Designing a minibinder against a TetR-family regulator

The target is a TetR-family transcriptional regulator from Actinomycetes. Its sequence is: MDVPEESDAQQRLHGAVSLSEGETDGETDGCTVECRPHPVQIEDGCVHARLAPRGRPVTQPPDDPAEERADAARNRTRLLEAAAWLVAERGAEHVTMHEVAQLACVGKGTLFRRFGDRNGLLLALLDDVEGEFHDAYTFGPPPLGPGAPAKDRLTAFGWALIERVADPTDLGPALGRQIPVERRRTSHYGRAFHRHVSSLLEEAGVEGDHDMLAHAMLAFTDLETMDYLRGERQAGTARLQSAWVDLVRRVTGADAH

The site is mostly helical, with an exposed tryptophan and small nonpolar side chains bordered by acidic residues and a pair of arginines. The binder has 63 residues in three helices and starts as: MTEEEYKEKLYSLARQIKEARKNGERAKVLRLQSERNKYFMEWLSVSGDYRKVLQDMAEIQTA

Structure prediction before any mutation:
Amino acid sequence: MDVPEESDAQQRLHGAVSLSEGETDGETDGCTVECRPHPVQIEDGCVHARLAPRGRPVTQPPDDPAEERADAARNRTRLLEAAAWLVAERGAEHVTMHEVAQLACVGKGTLFRRFGDRNGLLLALLDDVEGEFHDAYTFGPPPLGPGAPAKDRLTAFGWALIERVADPTDLGPALGRQIPVERRRTSHYGRAFHRHVSSLLEEAGVEGDHDMLAHAMLAFTDLETMDYLRGERQAGTARLQSAWVDLVRRVTGADAH
Amino acid sequence: MTEEEYKEKLYSLARQIKEARKNGERAKVLRLQSERNKYFMEWLSVSGDYRKVLQDMAEIQTA
Repeated sequence: MDVPEESDAQQRLHGAVSLSEGETDGETDGCTVECRPHPVQIEDGCVHARLAPRGRPVTQPPDDPAEERADAARNRTRLLEAAAWLVAERGAEHVTMHEVAQLACVGKGTLFRRFGDRNGLLLALLDDVEGEFHDAYTFGPPPLGPGAPAKDRLTAFGWALIERVADPTDLGPALGRQIPVERRRTSHYGRAFHRHVSSLLEEAGVEGDHDMLAHAMLAFTDLETMDYLRGERQAGTARLQSAWVDLVRRVTGADAH
Repeated sequence: MTEEEYKEKLYSLARQIKEARKNGERAKVLRLQSERNKYFMEWLSVSGDYRKVLQDMAEIQTA
């Protein structure tokens, strides 16, 4: 699906991925993140103003460095919102830099300078999408979040991560499959995973090299590994989750406590 | 809570999560998963046989 031929007027509303931080805490609404294509912008301040395509007069350079930085930020937001919409509409594997620039009404040169390549663009979007999970394990209720023993938090972390990989509606794994594993590992969210697992191992009193043990444990959760196990080895989600619990108990010595 | 009470609660939560996913209610799914995780970890901690808990959870999650 290389080039959309549909009417641009209906597709420029960009309502699919408007996130206000506070509005996703659950008690204010059901799921408001739209994963399906939508010709009409989502109401409630989602994107109708921020996603409206708008060309900046190219013959009028910004007079103020602060205005120049603001223009760059608006371009970044438009590019990421366009990418998110296209991923939701067509799947991450079918999204091209050309389509994203077109939908965002931003020049392709600007897109490449800001994100480098397709992998860079998708990685930036992945970091945004992963923010909700990051908030859950960092600030959310126990046992995934703080306020439970470290071994319980570690168990909950891998349990939730494996569940996410099995969920076809989770954009994190879908985007991640389009990005080489080495780039995922060095991303903000990948480093956050490693930092989180490493600190929980330390808090749990695990002997040895927490840095390397965290890498070893997270290697099991790599998308390539889990996709192989689920596909070729027919290991269901429950079996993968059980293996994670077993691994945590062996590493933390839960039976000794 | 007894083993049967844990299983009843977790079966109910699994059904609610499945329904909320089907309906696209993302915030509700997250809230229900948090509640499930609470009861699951509590059951793991009080059980004398965590492998049996894991076997039961496998059945619950696939129901």

Binder residues Phe40, Met57 and Gln61 initially rest on target Trp159, while Arg21, Arg26 and Arg36 pair with acidic target side chains. Below, residues numbered up to 63 are the binder's unless stated otherwise, and higher numbers are the target's. All structures and outcomes are computed rather than measured, reflecting how a model rates each candidate's interface. Each candidate is made from, and compared with, the best design so far, called the reference.

1. What does Tyr50Pro do in helix 3? Result: Predicted affinity is lower. Tyr50 hydrogen-bonds to target Asp246 and lies against Arg249, whereas proline keeps only the Arg249 contact. The binder shifts, and Arg51 loses its salt bridge to Asp246. Losing both links to that aspartate probably explains the drop.

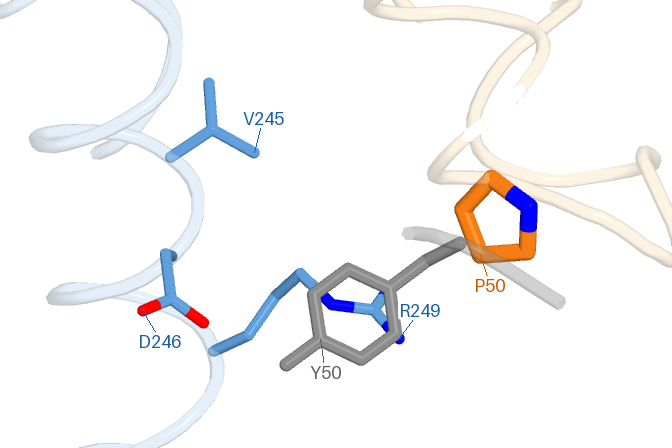
Tyr50Pro, with the old side chain in gray, the new one in orange, and target Val245, Asp246 and Arg249 in blue. Throughout, dashed lines are the polar contacts of just the one model drawn; only those that persist from model to model count as bonds in the text.

2. How does Arg36Glu fare in helix 2? Result: By the model, the candidate is much less likely to bind. Arg36 forms a salt bridge with target Glu163, and with glutamate there the binder cannot be placed reliably. The charge reversal presumably turns attraction into repulsion.

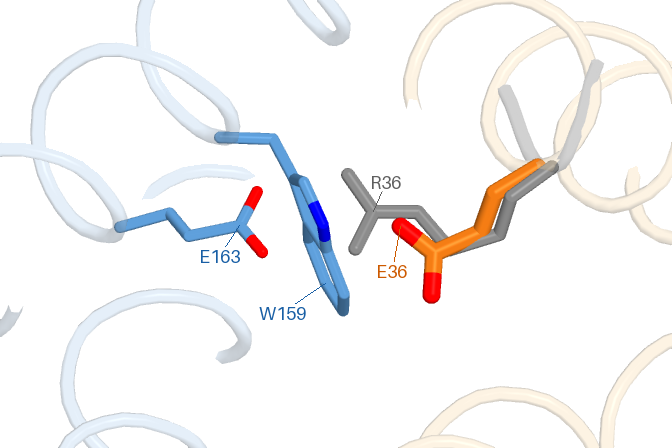
Arg36Glu laid onto the reference pose, beside target Trp159 and Glu163.

3. What follows from Arg31Lys/Leu54Asn? Result: The pair lowers predicted affinity. Position 31 has no lasting target contact either way. Asn54 still meets target Ser242 and Val245, and the binder shifts, bringing Arg36 against Trp159. A polar amide may suit the valine less than leucine does, though neither change is tested alone.

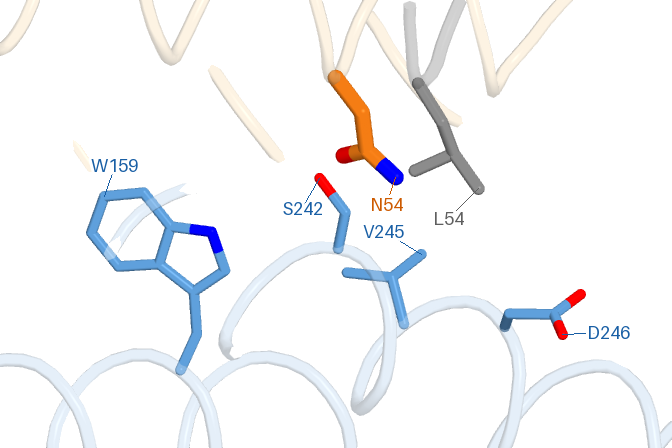
Leu54Asn with target Trp159, Ser242, Val245 and Asp246.

4. How does Leu54Phe/Gln61Arg compare? Result: Predicted affinity is much lower. In the reference, Leu54 sits against target Ser242 and Val245, and Gln61 against Trp159. The candidate has no dependable pose. Either larger side chain could crowd this face of helix 3.

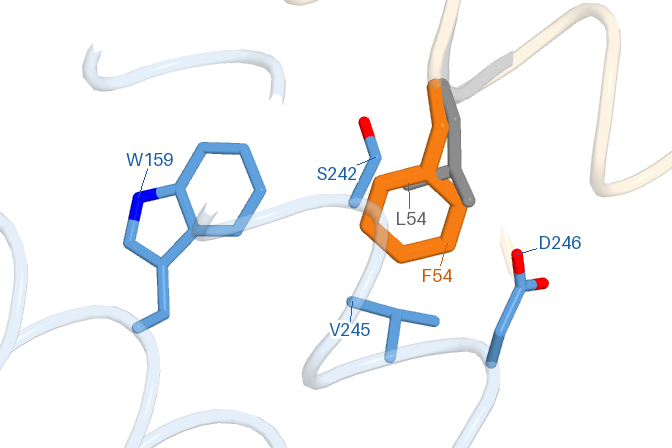
Leu54Phe overlaid on the reference pose, near target Trp159, Ser242 and Val245.

5. What about Arg26Met/Tyr50Ile? Result: Binding is much less likely, according to the model. Two nonpolar side chains replace those that supply a salt bridge to target Glu132 and a hydrogen bond to Asp246, respectively. No convincing complex emerges, and either loss could contribute.

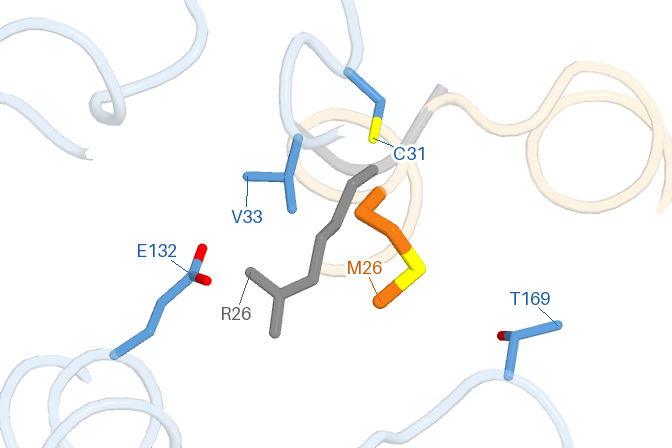
Arg26Met on the reference pose, with target Cys31, Val33, Glu132 and Thr169.

6. What is the effect of Arg26Gln/Gln61His? Result: This candidate has far lower predicted affinity. Gln26 only grazes target Glu132, where arginine makes a salt bridge, and position 61 moves from Trp159 to Glu163. In the shifted pose, Gln33 loses its hydrogen bond to Glu163. A weaker hold on the acidic residues is a plausible cause.

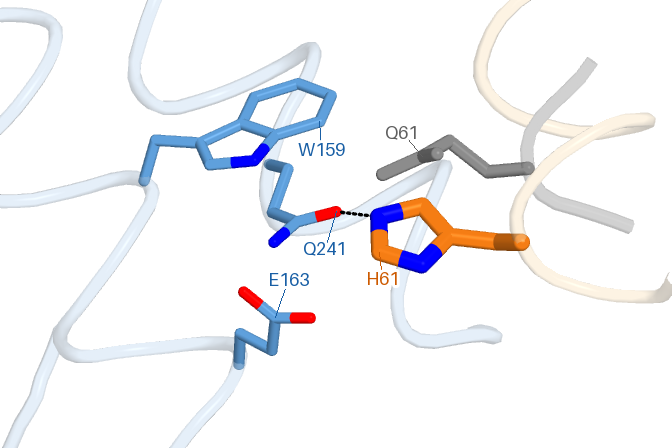
Gln61His beside target Trp159, Glu163 and Gln241.

7. Where does Arg26Val/Tyr50Gln lead? Result: The model finds it less likely to bind. Val26 touches target Glu132 without pairing charges, while Gln50 misses Asp246 and scarcely reaches Arg249. As the binder shifts, Arg51 leaves both Asp246 and the like-charged Arg250, and Leu54 leaves Val245. Helix 3 appears to loosen.

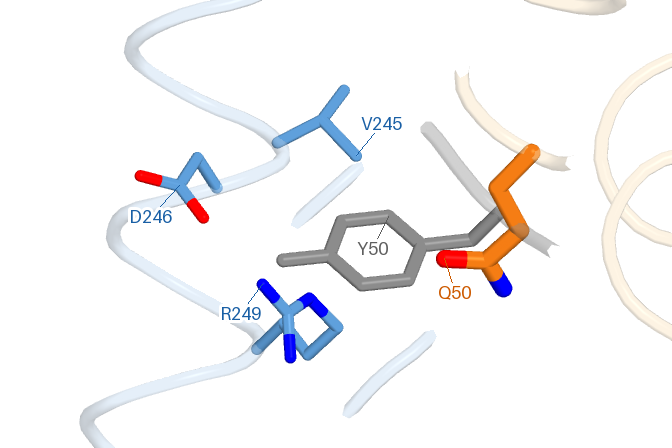
Tyr50Gln with target Val245, Asp246 and Arg249.

8. What does Lys38Ser do in helix 2? Result: Predicted affinity is about the same, and the starting design remains the reference. Lysine brushes target Pro143, and serine brushes both Pro142 and Pro143. Such glancing contact with a loop probably contributes little.

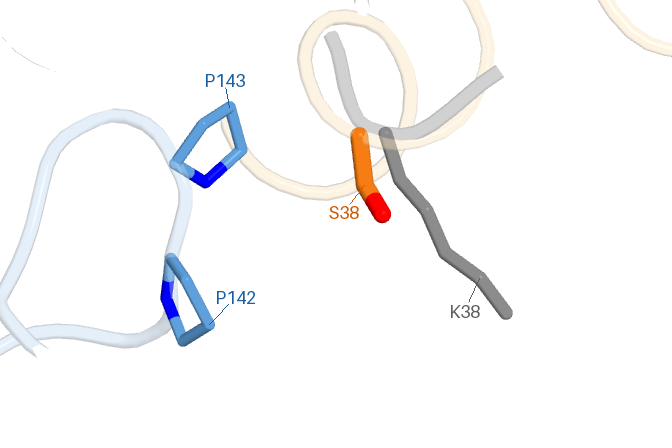
Lys38Ser next to target Pro142 and Pro143.

9. How does Arg21Tyr/Gln33Arg fare? Result: Predicted affinity is higher, and this becomes the reference. In helix 1, position 21 gives up salt bridges to target Glu163 and Asp167, but tyrosine lies against Asp167 and hydrogen-bonds to it. In helix 2, Arg33 bridges both acids, replacing glutamine's hydrogen bond to Glu163, and the pose adjusts. Moving the charge seems to preserve the pairing while adding packing, though neither change can be credited alone.

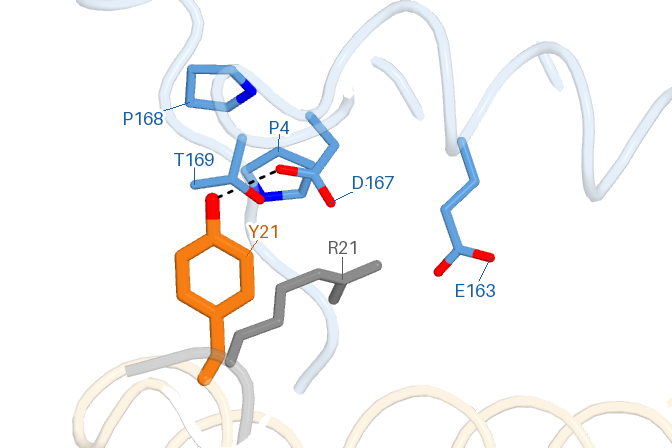
Arg21Tyr among target Glu163, Asp167, Pro168 and Thr169.

10. What happens with Leu54Ile? Result: The candidate is much less likely to bind, by the model. Leucine nestles against target Ser242 and Val245, yet its isomer yields no trustworthy pose. Isoleucine is similarly hydrophobic but branches closer to the backbone, which suggests that shape matters here.

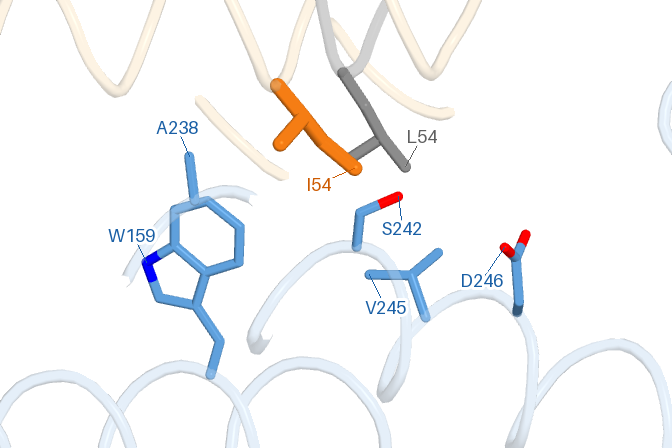
Leu54Ile with target Trp159, Ala238, Ser242 and Val245.

11. What if two residues trade places, as in Tyr21Arg/Arg33Tyr? Result: The swap gives much lower predicted affinity. The pose shifts, with Arg21 forming a salt bridge to target Asp167 only and Tyr33 merely resting on Glu163. Neither position now pairs a charge with Glu163, so placement seems to matter more than composition.

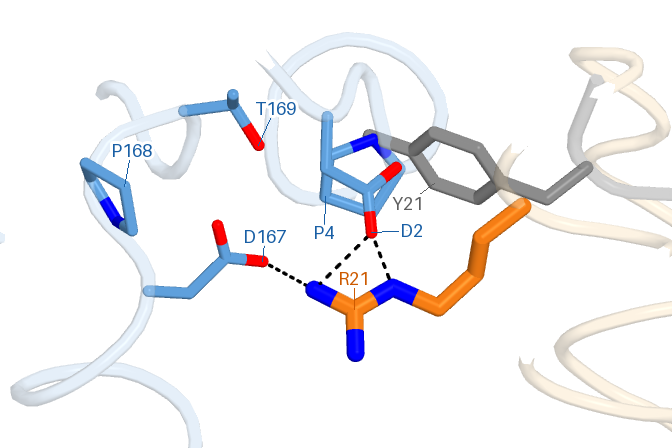
Tyr21Arg near target Asp167, Pro168 and Thr169.

12. How does Arg51Leu/Gln61Arg compare? Result: Predicted affinity is far lower. Leucine removes a positive charge near target Arg250, but also the salt bridge to Asp246. Gln61 only skims target Asp2, Trp159 and Gln241 in the reference. As with candidate 4, which shares Gln61Arg, the binder's placement is uncertain, making that change a suspect without isolating it.

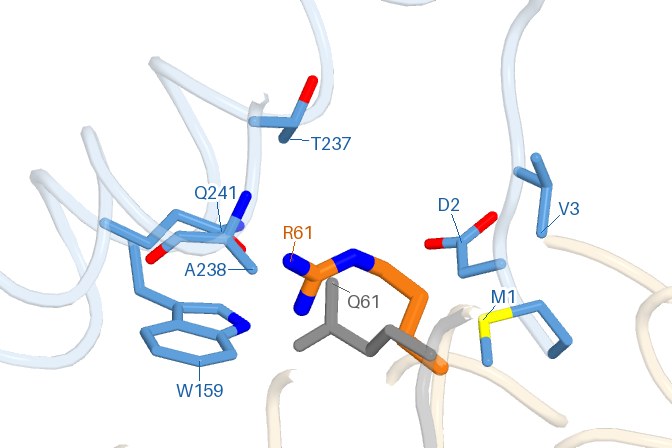
Gln61Arg laid onto the reference pose, near target Asp2, Trp159 and Gln241.

13. What does Ala14Val/Ile17Leu do in helix 1? Result: Binding is less likely, by the model. Neither position steadily contacts the target before or after. The binder nevertheless shifts: Met41 gains contact with Trp159 and Leu44 with Val245, while Tyr21 loses its hydrogen bond to Asp167. The effect is probably indirect, through the binder's own packing.

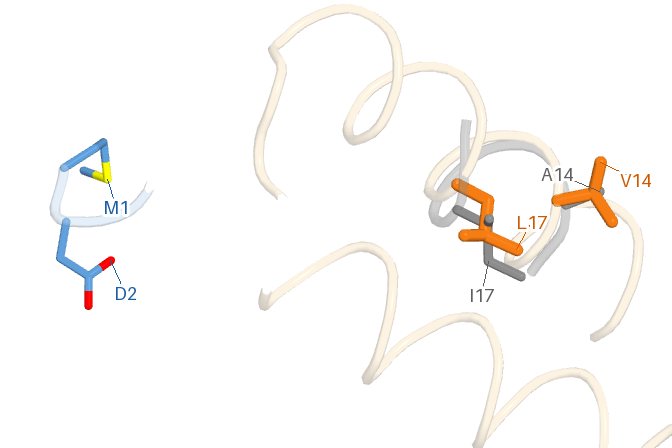
Ala14Val and Ile17Leu with target Met1 and Asp2.

14. What follows from Tyr50Met? Result: Predicted affinity is much lower. Tyr50 lies against target Val245 and Arg249 and hydrogen-bonds to Asp246, whereas the methionine candidate finds no reliable pose. Together with the earlier replacements, this suggests a need for a rigid ring that carries a hydroxyl to Asp246.

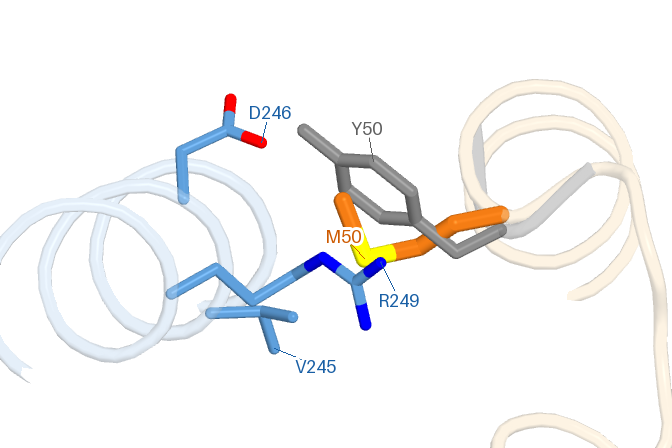
Tyr50Met on the reference pose, beside target Val245, Asp246 and Arg249.

15. What happens with Leu44Tyr in helix 2? Result: Predicted affinity is much higher, making this the new reference. Leucine hardly reaches target Thr155 and Val245, while tyrosine presses against Val245 and hydrogen-bonds to Arg249. The pose shifts too, and Arg26 gains a salt bridge to Asp167, a hydrogen bond to Thr169 and contact with Asp170. The longer, polar-tipped side chain seems both to fill a gap and to reseat the binder.

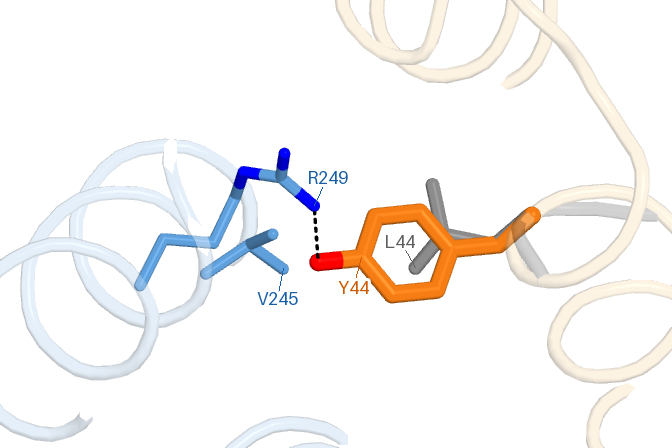
Leu44Tyr with target Val245 and Arg249, the earlier binder laid onto the new pose.

16. How does Ala27Lys fare? Result: The model rates binding about equally likely, so the reference stays. Neither side chain keeps a target contact, and an added charge without a partner apparently does little.

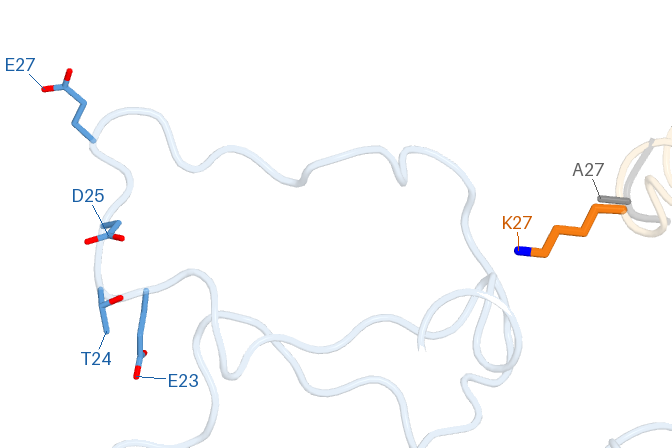
Ala27Lys with target Glu23, Thr24, Asp25 and Glu27.

17. What is the effect of Arg36Ala? Result: It leaves predicted affinity far lower. The salt bridge to target Glu163 disappears, and alanine makes no lasting contact. The binder moves, breaking Arg33's bridge to Glu163 and the packing of Tyr21 against Asp167 and Arg26 against Asp170. Since removing the charge is costly, as is reversing it, Arg36 probably anchors this region.

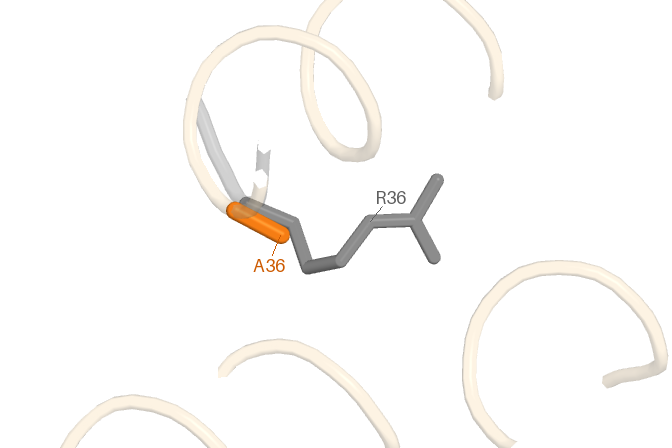
Arg36Ala, with the earlier binder laid onto the new pose and no target residue drawn.

18. What about Phe40Ile/Leu54Tyr? Result: By the model, this candidate is much less likely to bind. Both original side chains lean on target Trp159, and Leu54 also meets Ser242 and Val245. No credible pose remains, perhaps because position 40 loses its ring, position 54 becomes too bulky, or both.

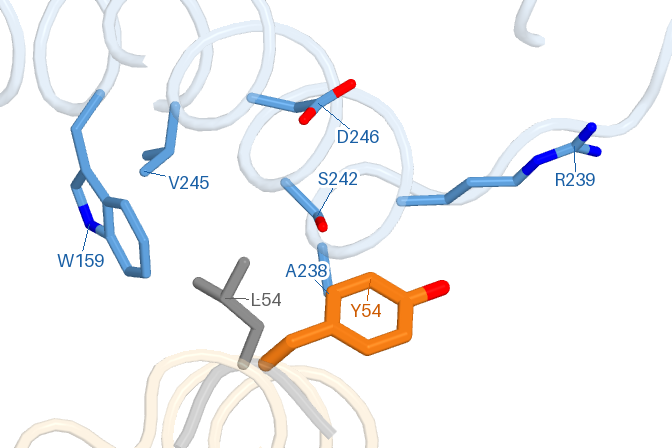
Leu54Tyr among target Trp159, Ser242, Val245 and Asp246.

The best design overall is candidate 15, which carries Arg21Tyr/Gln33Arg/Leu44Tyr. Its interface is confidently modelled, and its predicted affinity is much higher than the starting design's. Its sequence is: MTEEEYKEKLYSLARQIKEAYKNGERAKVLRLRSERNKYFMEWYSVSGDYRKVLQDMAEIQTA

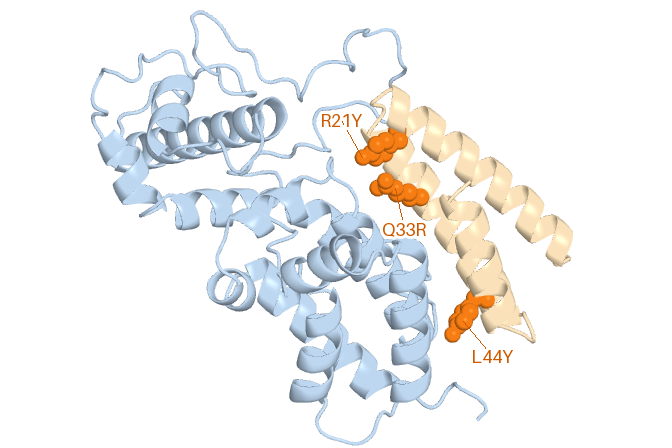
The final complex, with the target in pale blue, the binder in pale orange and the side chains that differ from the start as orange spheres.

At this target's acidic patch, the predictions favor well-placed arginines: Arg36 on Glu163, Arg33 between Glu163 and Asp167 with Tyr21 alongside, and Arg26 on the loop from Asp167 to Asp170. In the middle, they favor a close hydrophobic fit. Phe40, Leu54 and Met57 surround target Trp159, and Met41 covers Pro143, Thr155 and Ala156, although neither methionine is ever varied. Around target Val245, Asp246 and Arg249, they favor tyrosines at binder positions 44 and 50, each combining packing with a hydrogen bond.

The predictions disfavor removing or reversing the charge at position 36, replacing Tyr50, and altering Leu54 even to isoleucine. Replacing Arg26 or Gln61, or repacking helix 1, also looks risky, though that evidence comes only from paired changes. The changes tried at peripheral positions 27 and 38 make little predicted difference.